# Mutations in an antibody Fv directed at an XRE family regulator

A binder at this site must cover nonpolar side chains that lie among charged and polar ones, without leaving those polar groups short of partners. The surface is largely helical and belongs to an XRE family transcriptional regulator from Bacteroidota, possibly a single domain of it.

Target sequence: MLMLNKMDFAERLKELRKRKGISQSELAELIEVHFTQVSRYERGETKPNAEAMTKLAKALDTTVDYLMNGTADDVVQDAGLEKELISRFKEVQSLDTEDKKTVLSLMDAYIAKTKIQTLLHAK

Starting Fv: VH: QVQLVQSGSEVKKPGASVKVSCKASGYSFIDSRISWVRQAPGQGLEWMGWIYVKFGFTKYGNNLQGRVTVTTDTSTATAYMEVRSLTSDDTAVYYCARGRLGVIGSVMAVWGQGTLVTVSS VL: DVVMTQSPLSLPVTLGQPASISCRSSQSLVDDDGDTGLNWFQQRPGQSPRRLIYKASNRDSGVPDRFSGSGSGTTFTLKISRVEAEDVGIYYCMQNIQLPYTFGQGTKVEIK

Co-folded model of the target and the binder:
Amino acid sequence: MLMLNKMDFAERLKELRKRKGISQSELAELIEVHFTQVSRYERGETKPNAEAMTKLAKALDTTVDYLMNGTADDVVQDAGLEKELISRFKEVQSLDTEDKKTVLSLMDAYIAKTKIQTLLHAK
Amino acid sequence: QVQLVQSGSEVKKPGASVKVSCKASGYSFIDSRISWVRQAPGQGLEWMGWIYVKFGFTKYGNNLQGRVTVTTDTSTATAYMEVRSLTSDDTAVYYCARGRLGVIGSVMAVWGQGTLVTVSS
Amino acid sequence: DVVMTQSPLSLPVTLGQPASISCRSSQSLVDDDGDTGLNWFQQRPGQSPRRLIYKASNRDSGVPDRFSGSGSGTTFTLKISRVEAEDVGIYYCMQNIQLPYTFGQGTKVEIK
């Protein structure tokens, strides 16, 4: 999937909403619009303004950058070495809350360790 | 097991306010959407509003004329609903009901036992 | 506001016989994914409401399989295949496709 991910904004929005398991109605409530406006966003008929984008990102636990650009998915096609990492992130996102939190903590700890080691060995 | 336990019944005079509590247990309170529904004696159910606990976002029913405020206290896992400027038409049993964001079909899946508020002179 | 209309408002039934309650909405309750924002609640005498059915046809956990929901668009039905004494009460449909959420008037089921 990730190697063929050319989703536009409308498709990314719909996919994220469905992954969160919420209806168009529920998303509309979170971003203070009528559910038909969410329907229009997901059909590509209208693009959200900056305020609506911010509310969407917050409601879907994502970033405005991902919604607008899909940068993680687009980068996979151009950076073959990074493809496996993106796949692992997708798997982590599907874990339950406790398991996901554990994995993210381990990633944070290792990245911090690496940064300290880089600083200690800087030439 | 999820439970919603509401505060006890109240008798109020017209013009007063009432604040009903709804304590949740069994699951993370922060992921809750708490709805409030009332039922006048011998009448049907009327949705009053809801709060999304994580973001503090609220919405209210059209017929409440700004008299209702819904709040939460996450440290005690308790939602509150206040009705101001009570009239005899506000005599009802008030219910809280819980849904959970990210759980399909969870809207008003769990209900409190109800709180009778009687408004009389 | 979406108006929810139930019929009948009063439904006397015989133990062991089927019962059927109708609910009609003033506009479609179906979104682009085919999800239907229609719920059924049971309120037994002296008790708080209990949800029976969500998304028009999905039974909640612990709800007996004699209850079933069906319908689409604007017309919905709750069926009880064989009425038991514990099924006495008032049944409500509710839409949650858009705010404000609205309930039908209720259908009172009694054993005759």

All structures and binding effects here are computed, so however reasonable they look, they are not measurements. H: and L: mark the binder's heavy and light chains, each numbered sequentially, and unprefixed residues belong to the target. The starting Fv is the first lead.

## 1. H:R33→A and L:D32→L

This mutant gives a predicted loss. In the starting Fv, H:R33 of CDR-H1 forms a salt bridge with E26. L:D32 of CDR-L1 pairs with R43 and hydrogen-bonds to Q24 and S39, with a further backbone bond to Q24. Neither replacement can supply those side-chain interactions, and the mutant has no reliable pose. The loss cannot be assigned to either mutation alone.

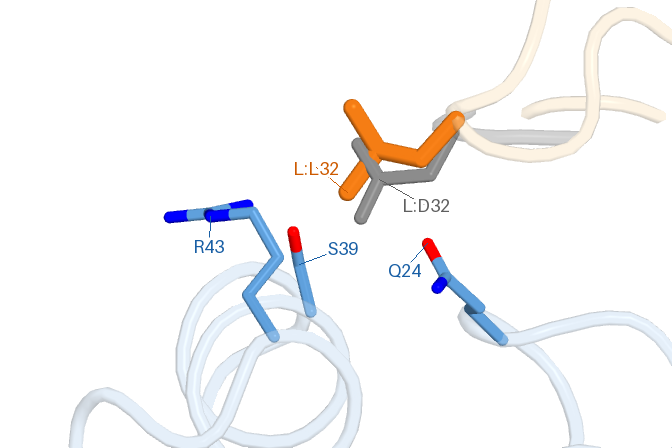
L:D32→L near Q24, S39 and R43, with the old side chain in gray, the new one in orange and target residues in blue. Each close-up shows one of several predicted models, with close polar atoms joined by dashes; the text follows the consensus of the predictions, so the two can differ.

## 2. H:I104→P and L:L99→T

The pair is computed to be favorable and becomes the current lead. Proline in CDR-H3 rests against the loop residue G21, as isoleucine did. In CDR-L3, threonine only grazes E29, where leucine made fuller contact. The L:N96 backbone bond to S25 and the packing of L:Q98 against H34 also drop out. These contacts do not explain the gain; proline may stiffen its loop, but neither mutation is tested alone.

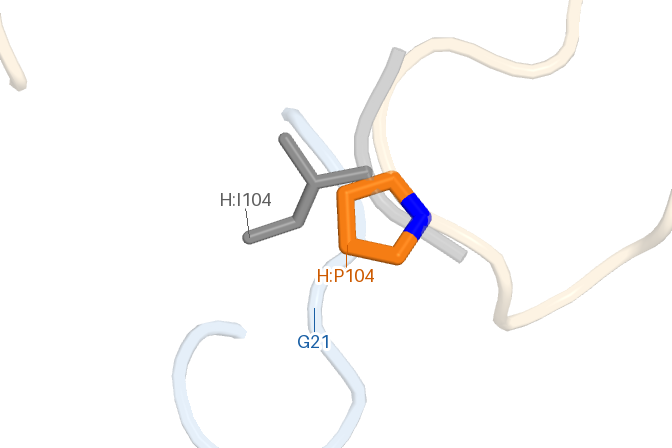
H:I104→P beside G21.

## 3. L:D32→H

Histidine here is computed to be unfavorable, and the lead stands. It replaces the carboxylate that engages Q24, S39 and R43 with a larger, mostly neutral ring that cannot form the same salt bridge. No dependable pose emerges, so the cause remains uncertain.

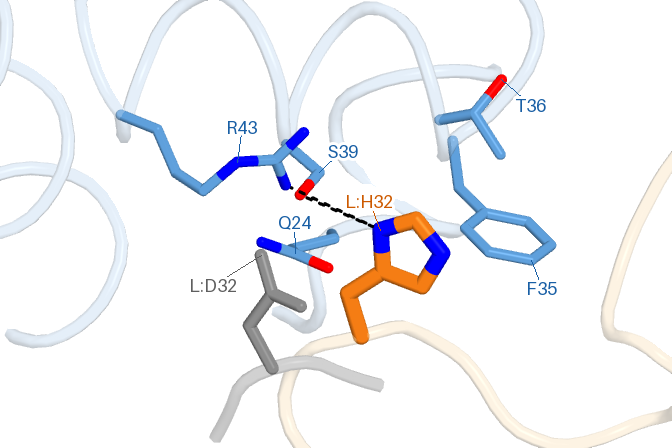
L:D32→H with Q24, F35, T36, S39 and R43.

## 4. L:D32→G

A large predicted gain makes this mutant the current lead. Glycine gives up every side-chain interaction of the aspartate, including the R43 salt bridge, and keeps only the backbone hydrogen bond to Q24. Elsewhere, L:D31 now lies against F35 and H:L101 against E26, although L:D33 comes near the like-charged E42.

The salt bridge is evidently dispensable. Glycine's small size or backbone freedom may let the loop settle better against the target, a benefit that leucine and histidine would not offer.

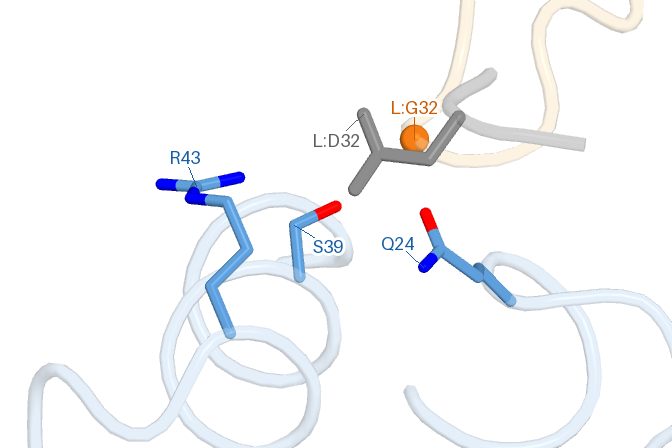
L:D32→G with Q24, S39 and R43.

## 5. L:D31→Q

The result is a large predicted loss, and the mutation is dropped. L:D31 sits next to the new glycine and contacts the ring of F35. Glutamine is longer and uncharged, and could disturb either that fit or the shape of CDR-L1, but the model offers no trustworthy pose to decide between them.

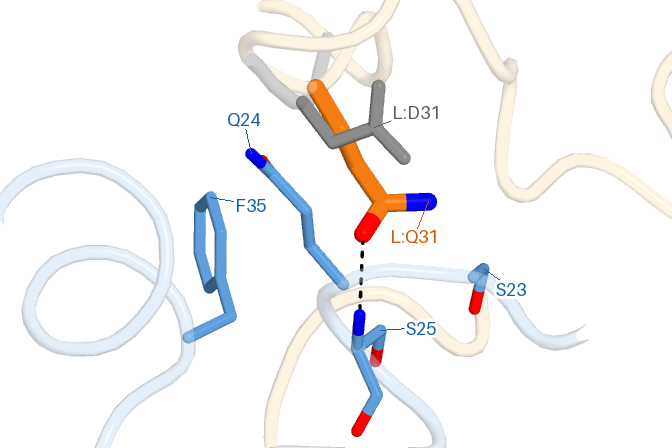
L:D31→Q with S23, Q24, S25 and F35.

## 6. L:I97→F

This mutation is computed to be strongly unfavorable and is not kept. L:I97 of CDR-L3 both hydrogen-bonds to S25 through its backbone and leans on F35 with its side chain. The mutant cannot be placed with confidence. A rigid aromatic ring may be too bulky to meet F35 while the backbone stays near S25.

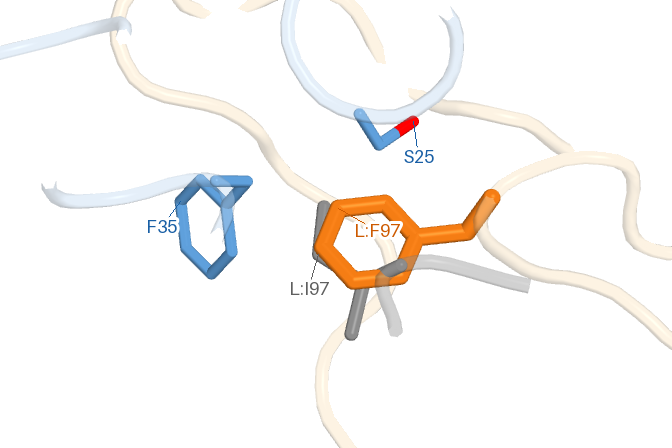
L:I97→F with S25 and F35.

## 7. H:F57→R

Arginine brings a predicted gain, and the mutant takes over as the current lead. H:F57 of CDR-H2 touched L30 in the starting Fv but has no persistent contact by this stage. Arginine lies along L30 and E32 and forms a salt bridge with E32. It probably suits this spot because its hydrocarbon stem can cover the leucine while its charged tip reaches the glutamate.

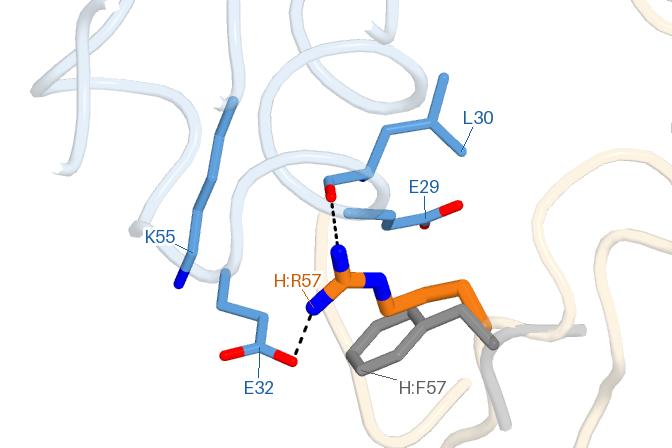
H:F57→R with E29, L30, E32 and K55.

## 8. H:V103→I and L:I97→L

Predicted binding is essentially unchanged, so neither mutation is carried forward. H:I103 in CDR-H3 only brushes G21, like the valine before it, and its neighbor H:P104 loses contact with that residue. L:L97 preserves both the S25 backbone bond and the F35 contact. Neither side chain finds a new partner.

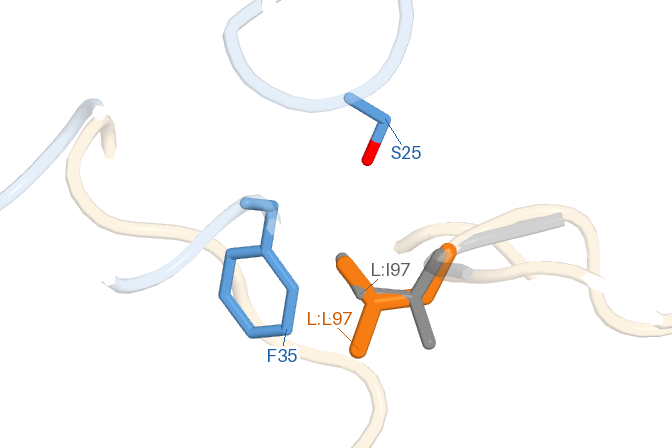
L:I97→L with S25 and F35, in the mutant that also carries H:V103→I.

## 9. H:K54→R and L:I97→L

The computed effect is neutral, and the lead is retained. H:K54 of CDR-H2 paired with D61 in the starting Fv, but in the lead it has no lasting contact, and arginine makes none either. L:L97 again keeps the interactions with S25 and F35.

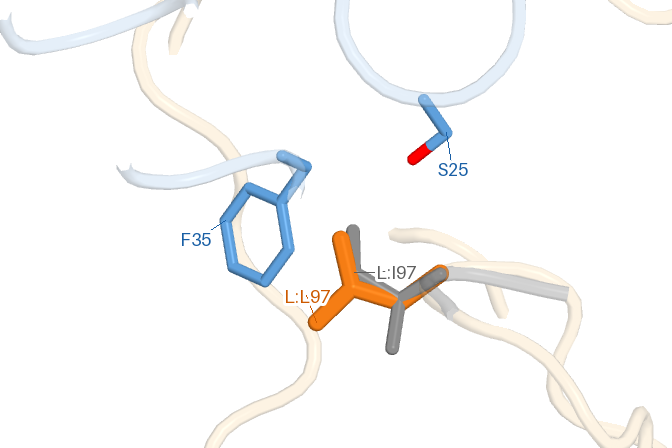
L:I97→L with S25 and F35, in the mutant that also carries H:K54→R.

## 10. L:G32→I

Isoleucine causes a large predicted loss, so glycine stays. The lead binds Q24 here through the backbone alone, and the mutant yields no credible pose. A β-branched side chain restricts backbone angles and adds bulk close to the main chain, either of which could undo the arrangement that glycine allows.

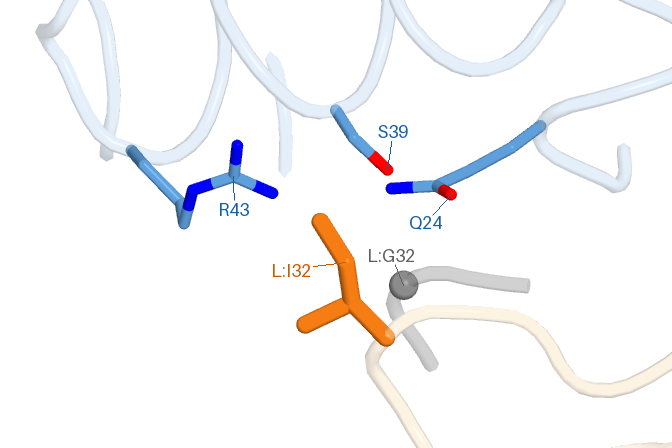
L:G32→I laid onto the earlier design's pose, with Q24, S39 and R43.

## 11. H:F55→I

This exchange is computed to be highly unfavorable and is discarded. The H:F55 ring in CDR-H2 spans L30, K58 and A59, whereas isoleucine reaches only L30 and K58. H:P104 also leaves G21, and new contacts from L:D31 and L:D33 to Q24 do not compensate. The patch appears to need the breadth of the ring, since hydrophobicity alone is not enough.

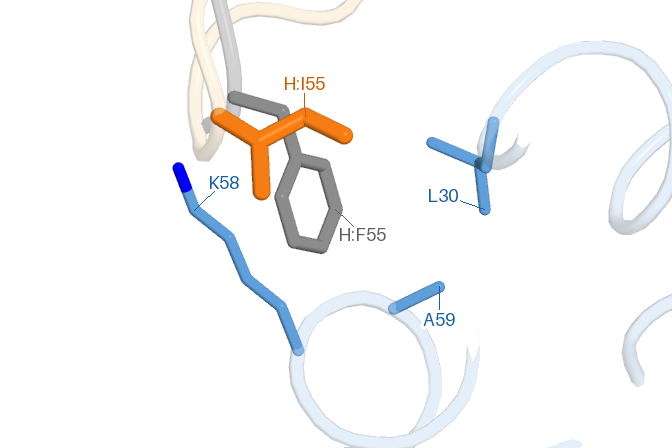
H:F55→I with L30, K58 and A59.

## 12. L:G32→F

The mutant shows a predicted loss and does not displace the lead. Phenylalanine keeps the Q24 backbone bond and adds contacts with F35, T36 and S39. L:D33 gains contact with Q24, while H:P104 loses G21. A ring can therefore be accommodated, but perhaps only through loop strain or a shift of the Fv that costs more than the extra packing returns.

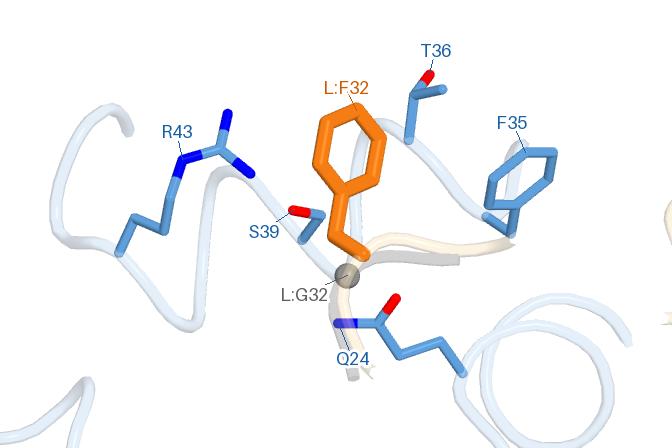
L:G32→F with Q24, F35, T36, S39 and R43.

## 13. L:I97→L

On its own, leucine makes no appreciable predicted difference, and isoleucine is retained. The S25 backbone bond and the F35 contact both survive, as in mutants 8 and 9. Set beside mutant 6, this suggests that the position tolerates a change in branching as long as the side chain stays aliphatic and similar in size.

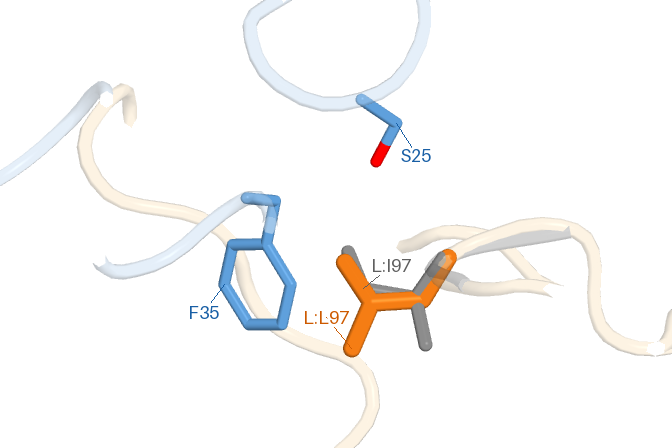
L:I97→L alone, with S25 and F35.

## 14. L:G32→W

A large predicted loss follows, leaving the lead in place. Tryptophan puts the largest side chain where glycine contributes only a backbone bond to Q24, and no convincing pose is found. The indole may exceed even the room that phenylalanine finds.

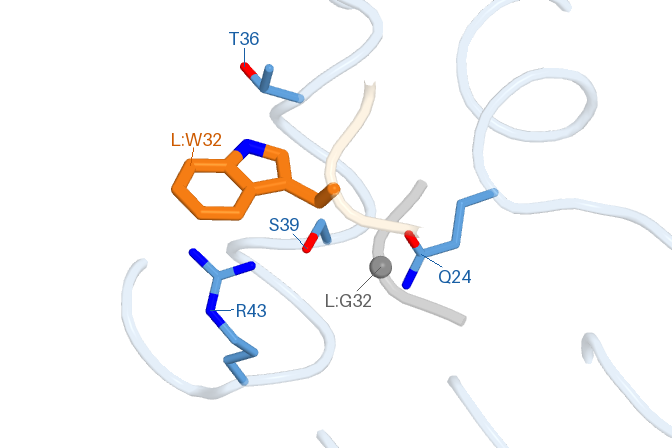
L:G32→W with Q24, T36, S39 and R43.

## 15. L:I97→L and L:Y101→H

The combination is computed to be about neutral and is not adopted. L:L97 holds S25 and F35 as before. Histidine in CDR-L3 keeps tyrosine's hydrogen bond to E29 but not its packing, and L:T99, which in the lead rests against E29, hydrogen-bonds to it instead. The added polar bond may offset the lost packing.

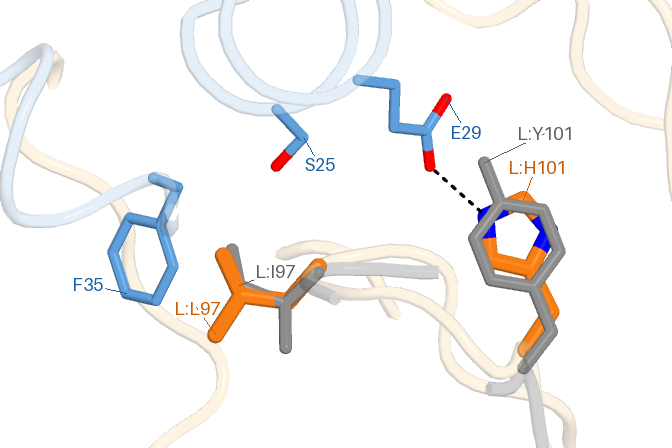
L:I97→L and L:Y101→H with S25, E29 and F35.

## The resulting design and what the target favors

Mutant 7 is the best design overall, with a confidently modelled interface and a large predicted gain over the start. It carries H:F57→R, H:I104→P, L:D32→G and L:L99→T.

Final Fv: VH: QVQLVQSGSEVKKPGASVKVSCKASGYSFIDSRISWVRQAPGQGLEWMGWIYVKFGRTKYGNNLQGRVTVTTDTSTATAYMEVRSLTSDDTAVYYCARGRLGVPGSVMAVWGQGTLVTVSS VL: DVVMTQSPLSLPVTLGQPASISCRSSQSLVDGDGDTGLNWFQQRPGQSPRRLIYKASNRDSGVPDRFSGSGSGTTFTLKISRVEAEDVGIYYCMQNIQTPYTFGQGTKVEIK

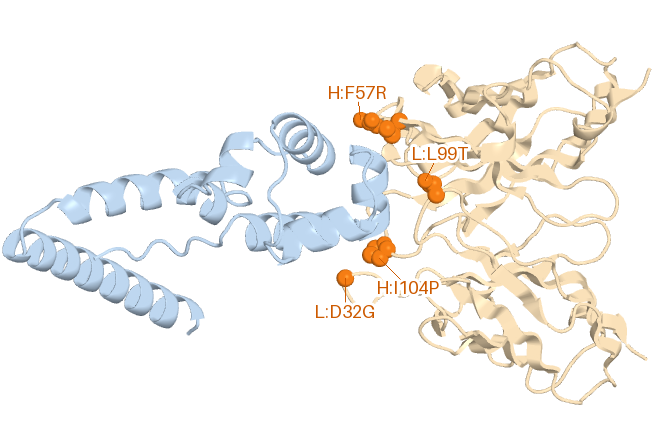
The final complex, with the target in pale blue, the binder in pale orange and side chains that differ from the start as orange spheres.

The predictions favor positive and hydrogen-bonding partners for the target's glutamates. H:R33 bridges E26 and E29, and H:R57 pairs with E32 while covering L30. H:W50, H:Y52, L:T99 and L:Y101 surround E29, with both tyrosines hydrogen-bonding to it. Of these positions, only H:57 is tested alone.

For nonpolar contacts, the predictions favor an aromatic ring at H:55, across L30, K58 and A59, and isoleucine or leucine at L:97, against F35 with its backbone bonded to S25. H:L101 and H:P104 cover I22 and G21, although the proline's benefit cannot be separated from that of L:T99.

In CDR-L1, they favor aspartate at L:31 and glycine at L:32, whose backbone binds Q24. The changes to avoid are a side chain at L:32, even one that adds contacts, glutamine at L:31, phenylalanine at L:97 and isoleucine at H:55.